A binder for this site on the archaeal YprB ribonuclease H-like domain-containing protein faces two kinds of chemistry. A helix exposes hydrophobic side chains flanked by charges, while the neighboring loops offer hydroxyl and backbone groups that need hydrogen-bond partners when covered.

Target sequence: MAARIVVLDIETTSLEADAGILVGVGLMSDAGRGEYLEARRTSEEKSLLSKLVRRLESYDVMVTWNGRGFDIPFLTTRLMKHEIDPRPFLRKPHIDLADAVKNRLRLTFTYLDHVCDFFQIERKKGPMGLDVPHLYVRSLEGDRKASASIREHCLDDLRATRQVFLKLKPLVEQQLEYAQGQA

The starting design was a 63-residue minibinder: SAEEILASLSEERLDVLMSMDNVESMKESVAIVADKNKVPGVTEKDVDRVVEIVLEKRREALQ

A model of the two together, with the target as the first chain:
Amino acid sequence: MAARIVVLDIETTSLEADAGILVGVGLMSDAGRGEYLEARRTSEEKSLLSKLVRRLESYDVMVTWNGRGFDIPFLTTRLMKHEIDPRPFLRKPHIDLADAVKNRLRLTFTYLDHVCDFFQIERKKGPMGLDVPHLYVRSLEGDRKASASIREHCLDDLRATRQVFLKLKPLVEQQLEYAQGQA
Amino acid sequence: SAEEILASLSEERLDVLMSMDNVESMKESVAIVADKNKVPGVTEKDVDRVVEIVLEKRREALQ
Repeated sequence: MAARIVVLDIETTSLEADAGILVGVGLMSDAGRGEYLEARRTSEEKSLLSKLVRRLESYDVMVTWNGRGFDIPFLTTRLMKHEIDPRPFLRKPHIDLADAVKNRLRLTFTYLDHVCDFFQIERKKGPMGLDVPHLYVRSLEGDRKASASIREHCLDDLRATRQVFLKLKPLVEQQLEYAQGQA
Repeated sequence: SAEEILASLSEERLDVLMSMDNVESMKESVAIVADKNKVPGVTEKDVDRVVEIVLEKRREALQ
């Protein structure tokens, strides 16, 4: 039985998890079905994290872009802050596609947009460097378009990351086989 | 005034502002909050003063 993969991406107010707050989490299956989990108020961060941990039970492996360096430690820090047991999250197999690109391909640059260009993966038009913290403030002030912009940014990154995953499957087969054996 | 802007900040808004890495984003956010709360006569100096106070609070919280 094939491993059930989920592509994961987070939106936050800071790169540092002790300073920052989790705004939202995007999940996308290998079939491309996307879901966005949101903290509409800062007080919802704990329930968002609990929902994420439960949702991840449906999957055998997490797939991220640079999640070893950011998403995983950020989420772990926030789980610990809210006294949620991080072990079910930390034990889930994880494939970081940025590591695969850096270690298995020889490209001029290894950031996501460059890799997408190399594989001819289309990105939605949008402002470069979306200002998630500012948009979150606008959202808290009632701006629904700001909230939607954060969501669409997250879903676009997920679509791109999923497409990169599909291209890189031959390079991560051993990790996928390990995750399948743990299911 | 800066005092009026600060008085308009809920604890939630202050927490989000304190979480920001980018000072220019913080300035824009302070300005938006002041506008939405109809604080009159807000100047760039008022916003800058609020940002200084938020940065000080962030530093204290991260000690």

All structures and outcomes here were computed, and none was confirmed by experiment.

## Round 1: Val33Leu

Val33, in the binder's third helix, rested against target Glu141. Changing it to leucine was predicted to improve binding greatly, making this the best design so far.

Leu33 kept that contact and also reached target Val137, so the longer side chain probably covered the hydrophobic patch better. Elsewhere, binder Ser19 gained contact with target Gly20, and binder Glu28 with target His134.

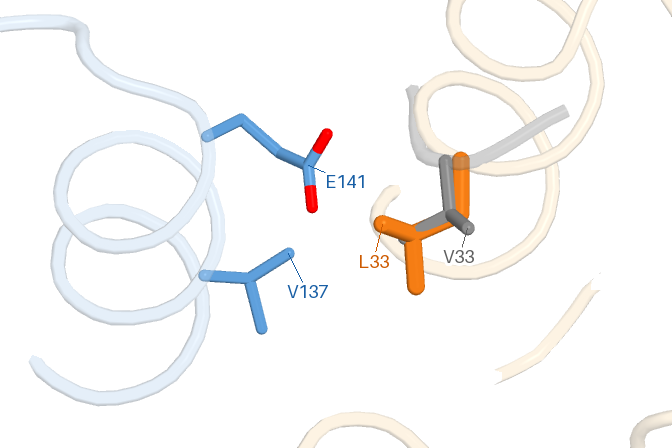
Val33Leu beside target Val137 and Glu141, with the old side chain gray, the new one orange and target residues blue. Dashes in these pictures mark polar contacts in a single prediction; only those that persist from model to model count as bonds in the text.

## Round 2: Glu12His and Glu28Thr

In the binder's second helix, Glu12 formed a salt bridge with target Arg41, hydrogen-bonded to Thr42 and touched Leu140. Binder Glu28 lay against target His134, near the like charge of Asp131. With both replaced, predicted binding was far weaker.

The binder adopted a different pose, where neither new residue made steady contact. Losing Glu12's polar network is a plausible cause, although the two mutations were not separated.

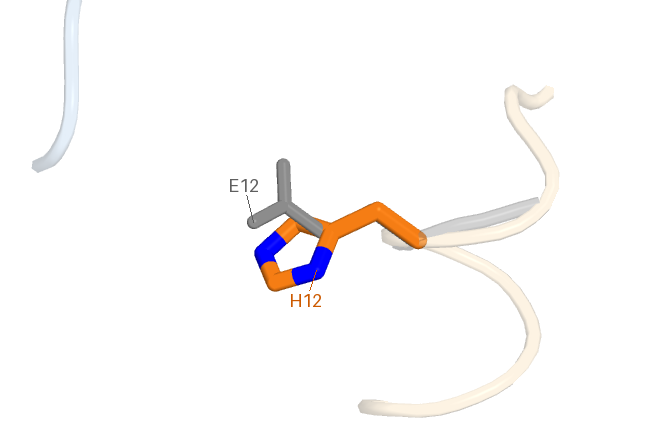
Glu12His, with the old binder laid onto the new pose and no target residue close enough to draw.

## Round 3: Glu12Lys and Val16Arg

This pair reversed the charge facing target Arg41 and replaced binder Val16, which sat against target Tyr136 and Val137. It came out far behind in the prediction.

No reliable pose emerged. Lysine might repel target Arg41, and arginine would put a bulky, charged group on a hydrophobic surface. Either could be responsible.

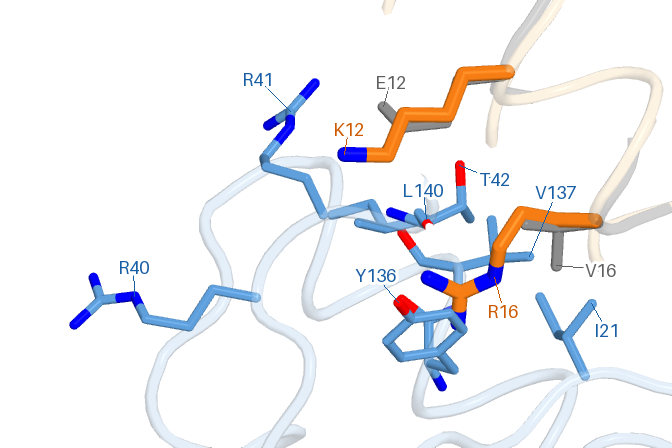
Val16Arg and Glu12Lys laid onto the earlier pose, with target Ile21, Arg41, Thr42, Tyr136 and Val137.

## Round 4: Asp15Glu and Lys45Glu

Neither Asp15, in the binder's second helix, nor Lys45, in its fourth, touched the target consistently. Making both glutamate was computed to be favorable, and both mutations were carried forward.

Glu15 reached target Ile21 and hydrogen-bonded to Thr42, while binder Glu28 lost touch with target His134. Glu45 made no steady contact. The extra methylene at position 15 seems the likelier explanation, but was never tested alone.

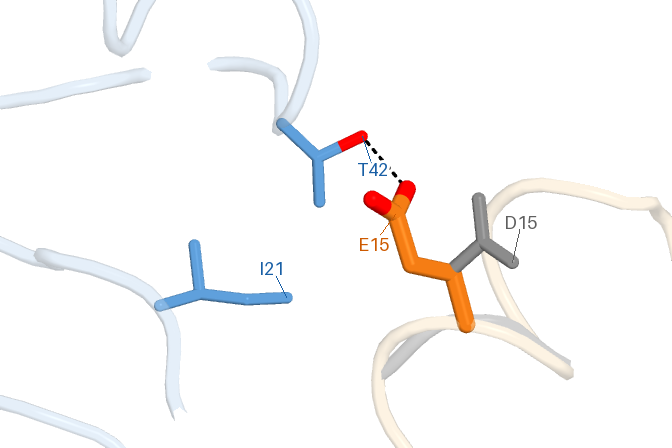
Asp15Glu beside target Ile21 and Thr42.

## Round 5: Ser25Arg

Ser25, in the binder's third helix, hydrogen-bonded to target Asp131. Arginine here sharply reduced predicted binding.

The binder could not be placed with confidence. Arginine can pair with aspartate, but a space suited to serine probably could not hold it.

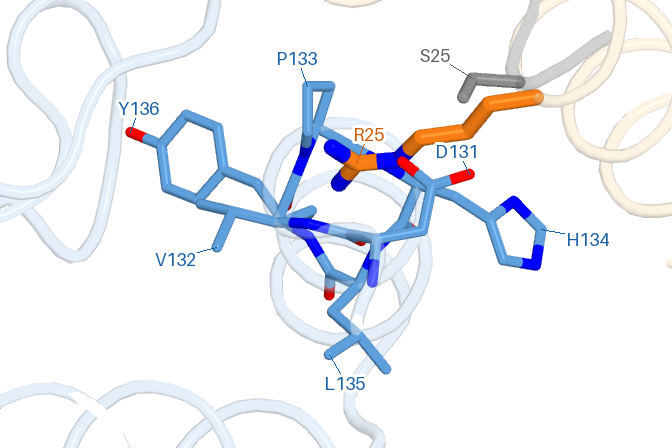
Ser25Arg laid onto the earlier pose, with target Asp131 through Tyr136.

## Round 6: Glu12Pro and Asp21Asn

Binder Glu12 held target Arg41 and Thr42, while Asp21, in a binder loop, hydrogen-bonded to target Ser14 and the backbone of Leu15. The double mutation was predicted to impair binding severely.

The resulting pose was uncertain. Proline cannot form a salt bridge and may distort the helix, while neutral asparagine may accept hydrogen bonds less strongly than aspartate.

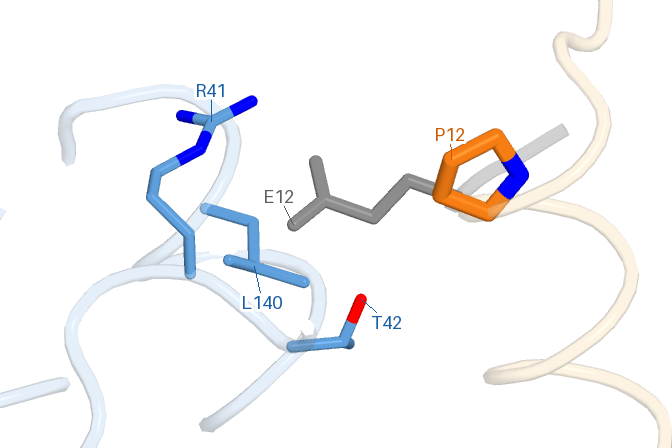
Glu12Pro laid onto the earlier pose, with target Arg41, Thr42 and Leu140.

## Round 7: Ser19Leu and Ser29Phe

Binder Ser19 hydrogen-bonded to target Thr13 and nestled against Gly20 and Ile21. Binder Ser29 hydrogen-bonded to target His134 and touched Val137. Predicted binding was much weaker with hydrophobic residues in their place.

No dependable complex was modelled. Both mutations remove a hydroxyl and add bulk, so lost hydrogen bonds and crowding are reasonable suspects.

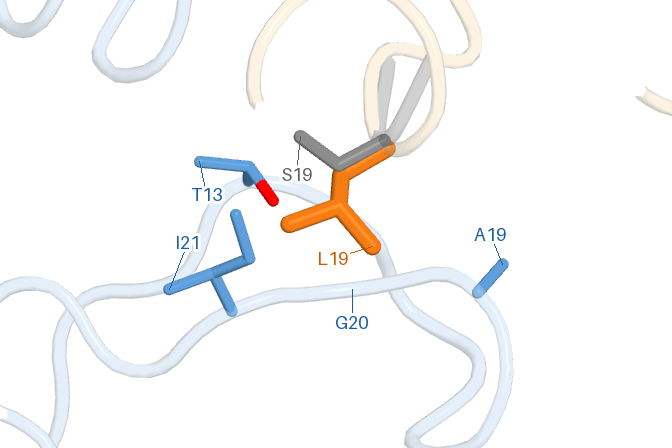
Ser19Leu laid onto the earlier pose, with target Thr13, Ala19, Gly20 and Ile21.

## Round 8: Leu33Lys and Leu62Met

Binder Leu33 covered target Val137 and Glu141, and Leu62, in the binder's fourth helix, leaned on target Asp18 and Ala19. Replacing both was computed to be highly unfavorable.

The pose changed, leaving both new residues without steady contacts. Lysine formed no salt bridge with target Glu141 and may have suited Val137 poorly, though methionine could also have contributed.

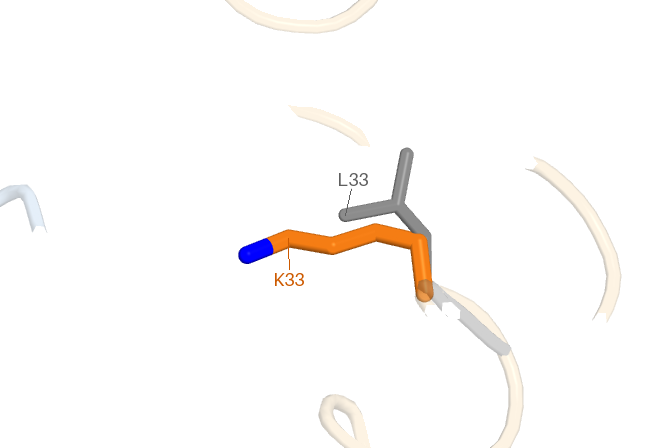
Leu33Lys, with the old binder laid onto the new pose and no target residue near enough to show.

## Round 9: Leu33Trp

The same leucine over target Val137 and Glu141 was next changed alone, to tryptophan. In the prediction, it fell far behind the best design so far.

Trp33 kept both contacts and added a hydrogen bond to Glu141. However, binder Arg13 lost its packing and backbone hydrogen bond with target Leu140, and no longer lay near Arg41. The large ring may have fitted locally at the expense of the neighboring helix's contacts.

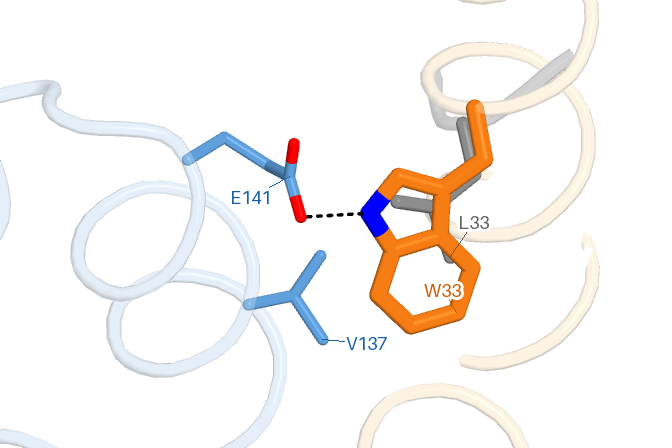
Leu33Trp beside target Val137 and Glu141.

## Round 10: Arg13Gln and Val16Arg

Binder Arg13 contacted target Leu140 and formed a salt bridge with Glu141, while binder Val16 met target Tyr136 and Val137. Predicted binding was greatly reduced by the two mutations.

The prediction settled on no clear pose. Glutamine gives up the salt bridge, and both variants with Arg16 fared badly, suggesting, without isolating the effect, that position 16 suits a compact nonpolar residue.

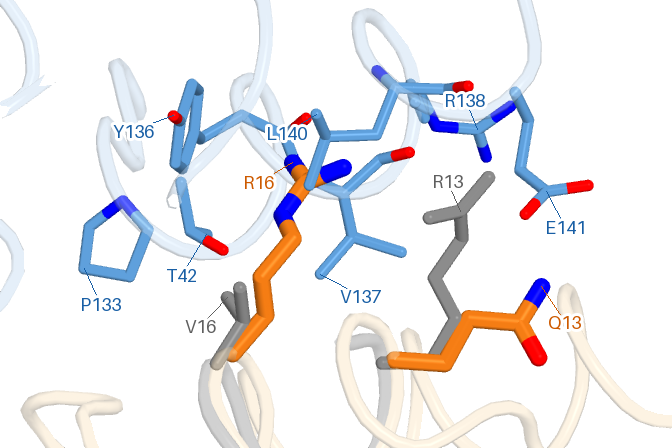
Val16Arg and Arg13Gln laid onto the earlier pose, with target Tyr136, Val137, Leu140 and Glu141.

## Round 11: Glu11Ser and Leu33Ala

Binder Glu11 had no steady partner, whereas Leu33 lay over target Val137 and Glu141. Shortening both made predicted binding far weaker.

There was no trustworthy pose to inspect. Alanine was probably too short to cover target Val137, although an indirect effect of Ser11 cannot be excluded.

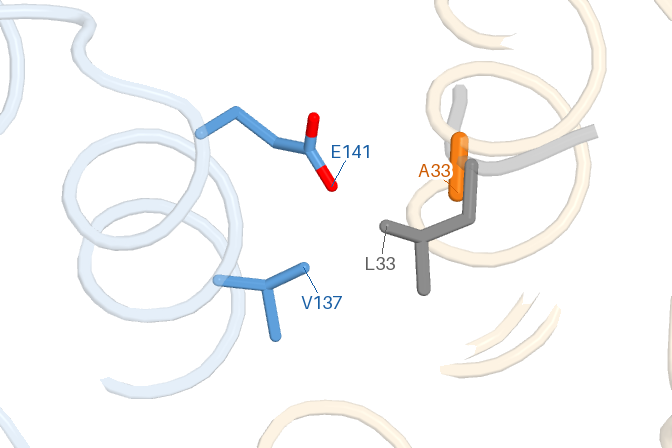
Leu33Ala with target Val137 and Glu141.

## Round 12: Glu12Tyr and Leu62Ile

Tyrosine replaced the glutamate paired with target Arg41, and isoleucine replaced the leucine on target Asp18 and Ala19. Together they were predicted to impair binding heavily.

The binder's placement was unreliable. Like the earlier replacements for Glu12, tyrosine lacks a carboxylate, which may explain their shared outcome, though each came with a second mutation.

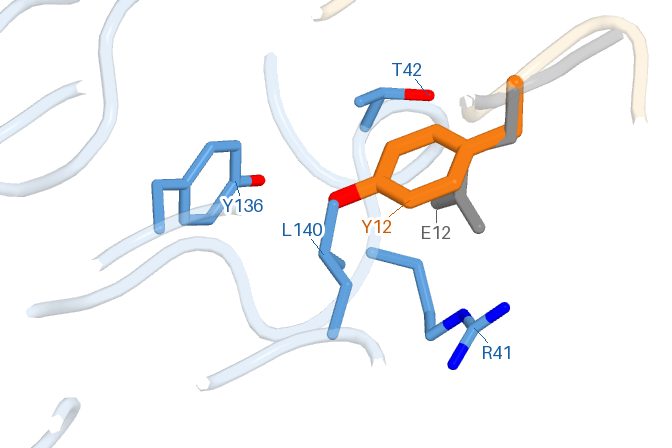
Glu12Tyr laid onto the earlier pose, with target Arg41, Thr42, Tyr136 and Leu140.

## Round 13: Ser29Asn and Lys36Gly

In the binder's third helix, Ser29 hydrogen-bonded to target His134, and Lys36 only grazed target Glu141. This variant came out far behind in the prediction.

No convincing pose was found. Asparagine, though polar, may be too large here, and glycine may have destabilized the helix.

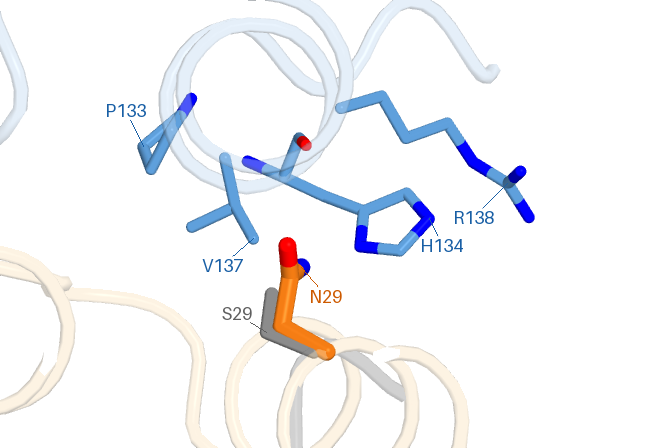
Ser29Asn laid onto the earlier pose, with target Pro133, His134, Val137 and Arg138.

## Round 14: Arg13Lys and Ile32Phe

Binder Arg13 engaged target Leu140 and Glu141, while Ile32, in the binder's third helix, touched only target Arg138. Predicted binding was stronger with the pair, and both were kept.

Phe32 spread across target His134, Val137, Arg138 and Glu141, and binder Glu28 regained contact with His134. Lys13 retained the salt bridge to target Glu141 but lost the hydrogen bond to Leu140's backbone. The ring's wider coverage plausibly explains the gain, though neither mutation was tried alone.

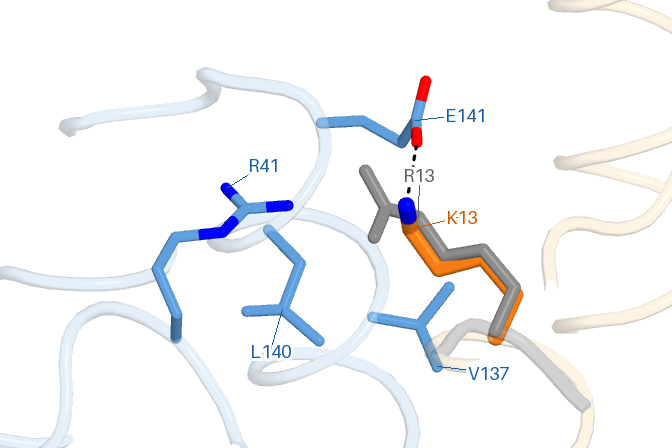
Arg13Lys beside target Arg41, Val137, Leu140 and Glu141.

## Round 15: Met20Leu and Ser29Leu

Met20, in a binder loop, rested on target Pro133, and binder Ser29 contacted target His134 and Val137. Leucine at both positions was computed to be strongly unfavorable.

The modelled complex was too uncertain to show contacts. Like phenylalanine and asparagine, leucine may have overfilled position 29, while its branching could also fit poorly at position 20.

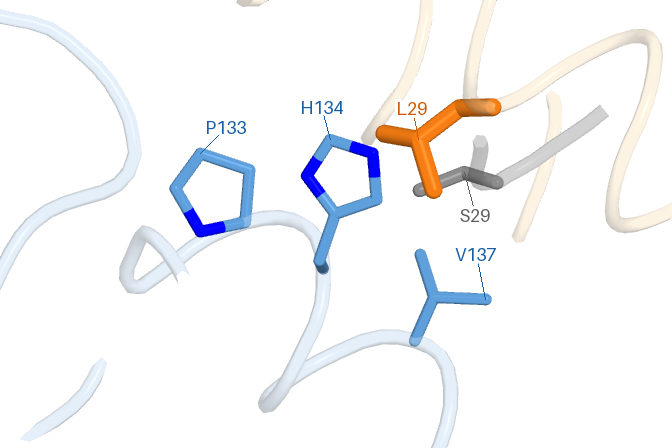
Ser29Leu with target Pro133, His134 and Val137.

## What the predictions favor

The best design overall came from round 14 and carried Arg13Lys, Asp15Glu, Ile32Phe, Val33Leu and Lys45Glu. Its interface was modelled confidently, and its predicted binding was far stronger than the starting design's.

Final sequence: SAEEILASLSEEKLEVLMSMDNVESMKESVAFLADKNKVPGVTEEDVDRVVEIVLEKRREALQ

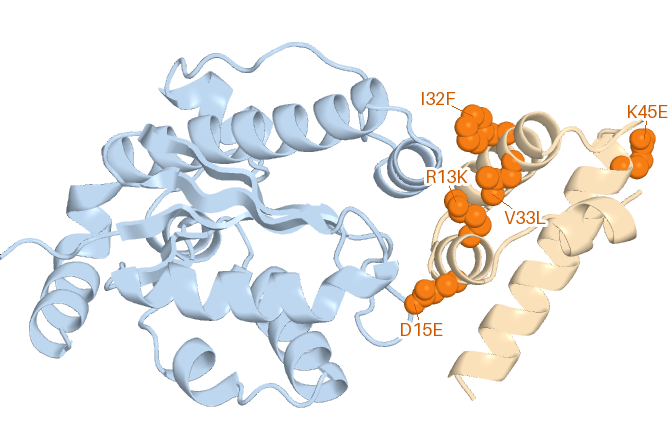
The final complex, with the target pale blue, the binder pale orange and side chains that differ from the start as orange spheres.

The predictions favor hydrophobic cover around target Val137, supplied by binder Val16, Phe32 and Leu33. The evidence is clearest at position 33, where leucine beat both valine and tryptophan in single mutations. Binder Met20 and Leu62 add nonpolar contacts further out.

Around that patch, they favor glutamates at binder positions 12 and 15 for target Arg41 and Thr42, a positive residue at 13 for target Glu141, and aspartate at 21 for target Ser14 and Leu15. Serines at binder positions 19, 25 and 29 provide hydrogen bonds with little bulk. Most of these preferences rest on paired mutations and are less certain.

The changes to avoid, by the same predictions, are enlarging those serines, removing the carboxylate at 12, putting a positive charge at 16 or 33, and straying from leucine's size at 33.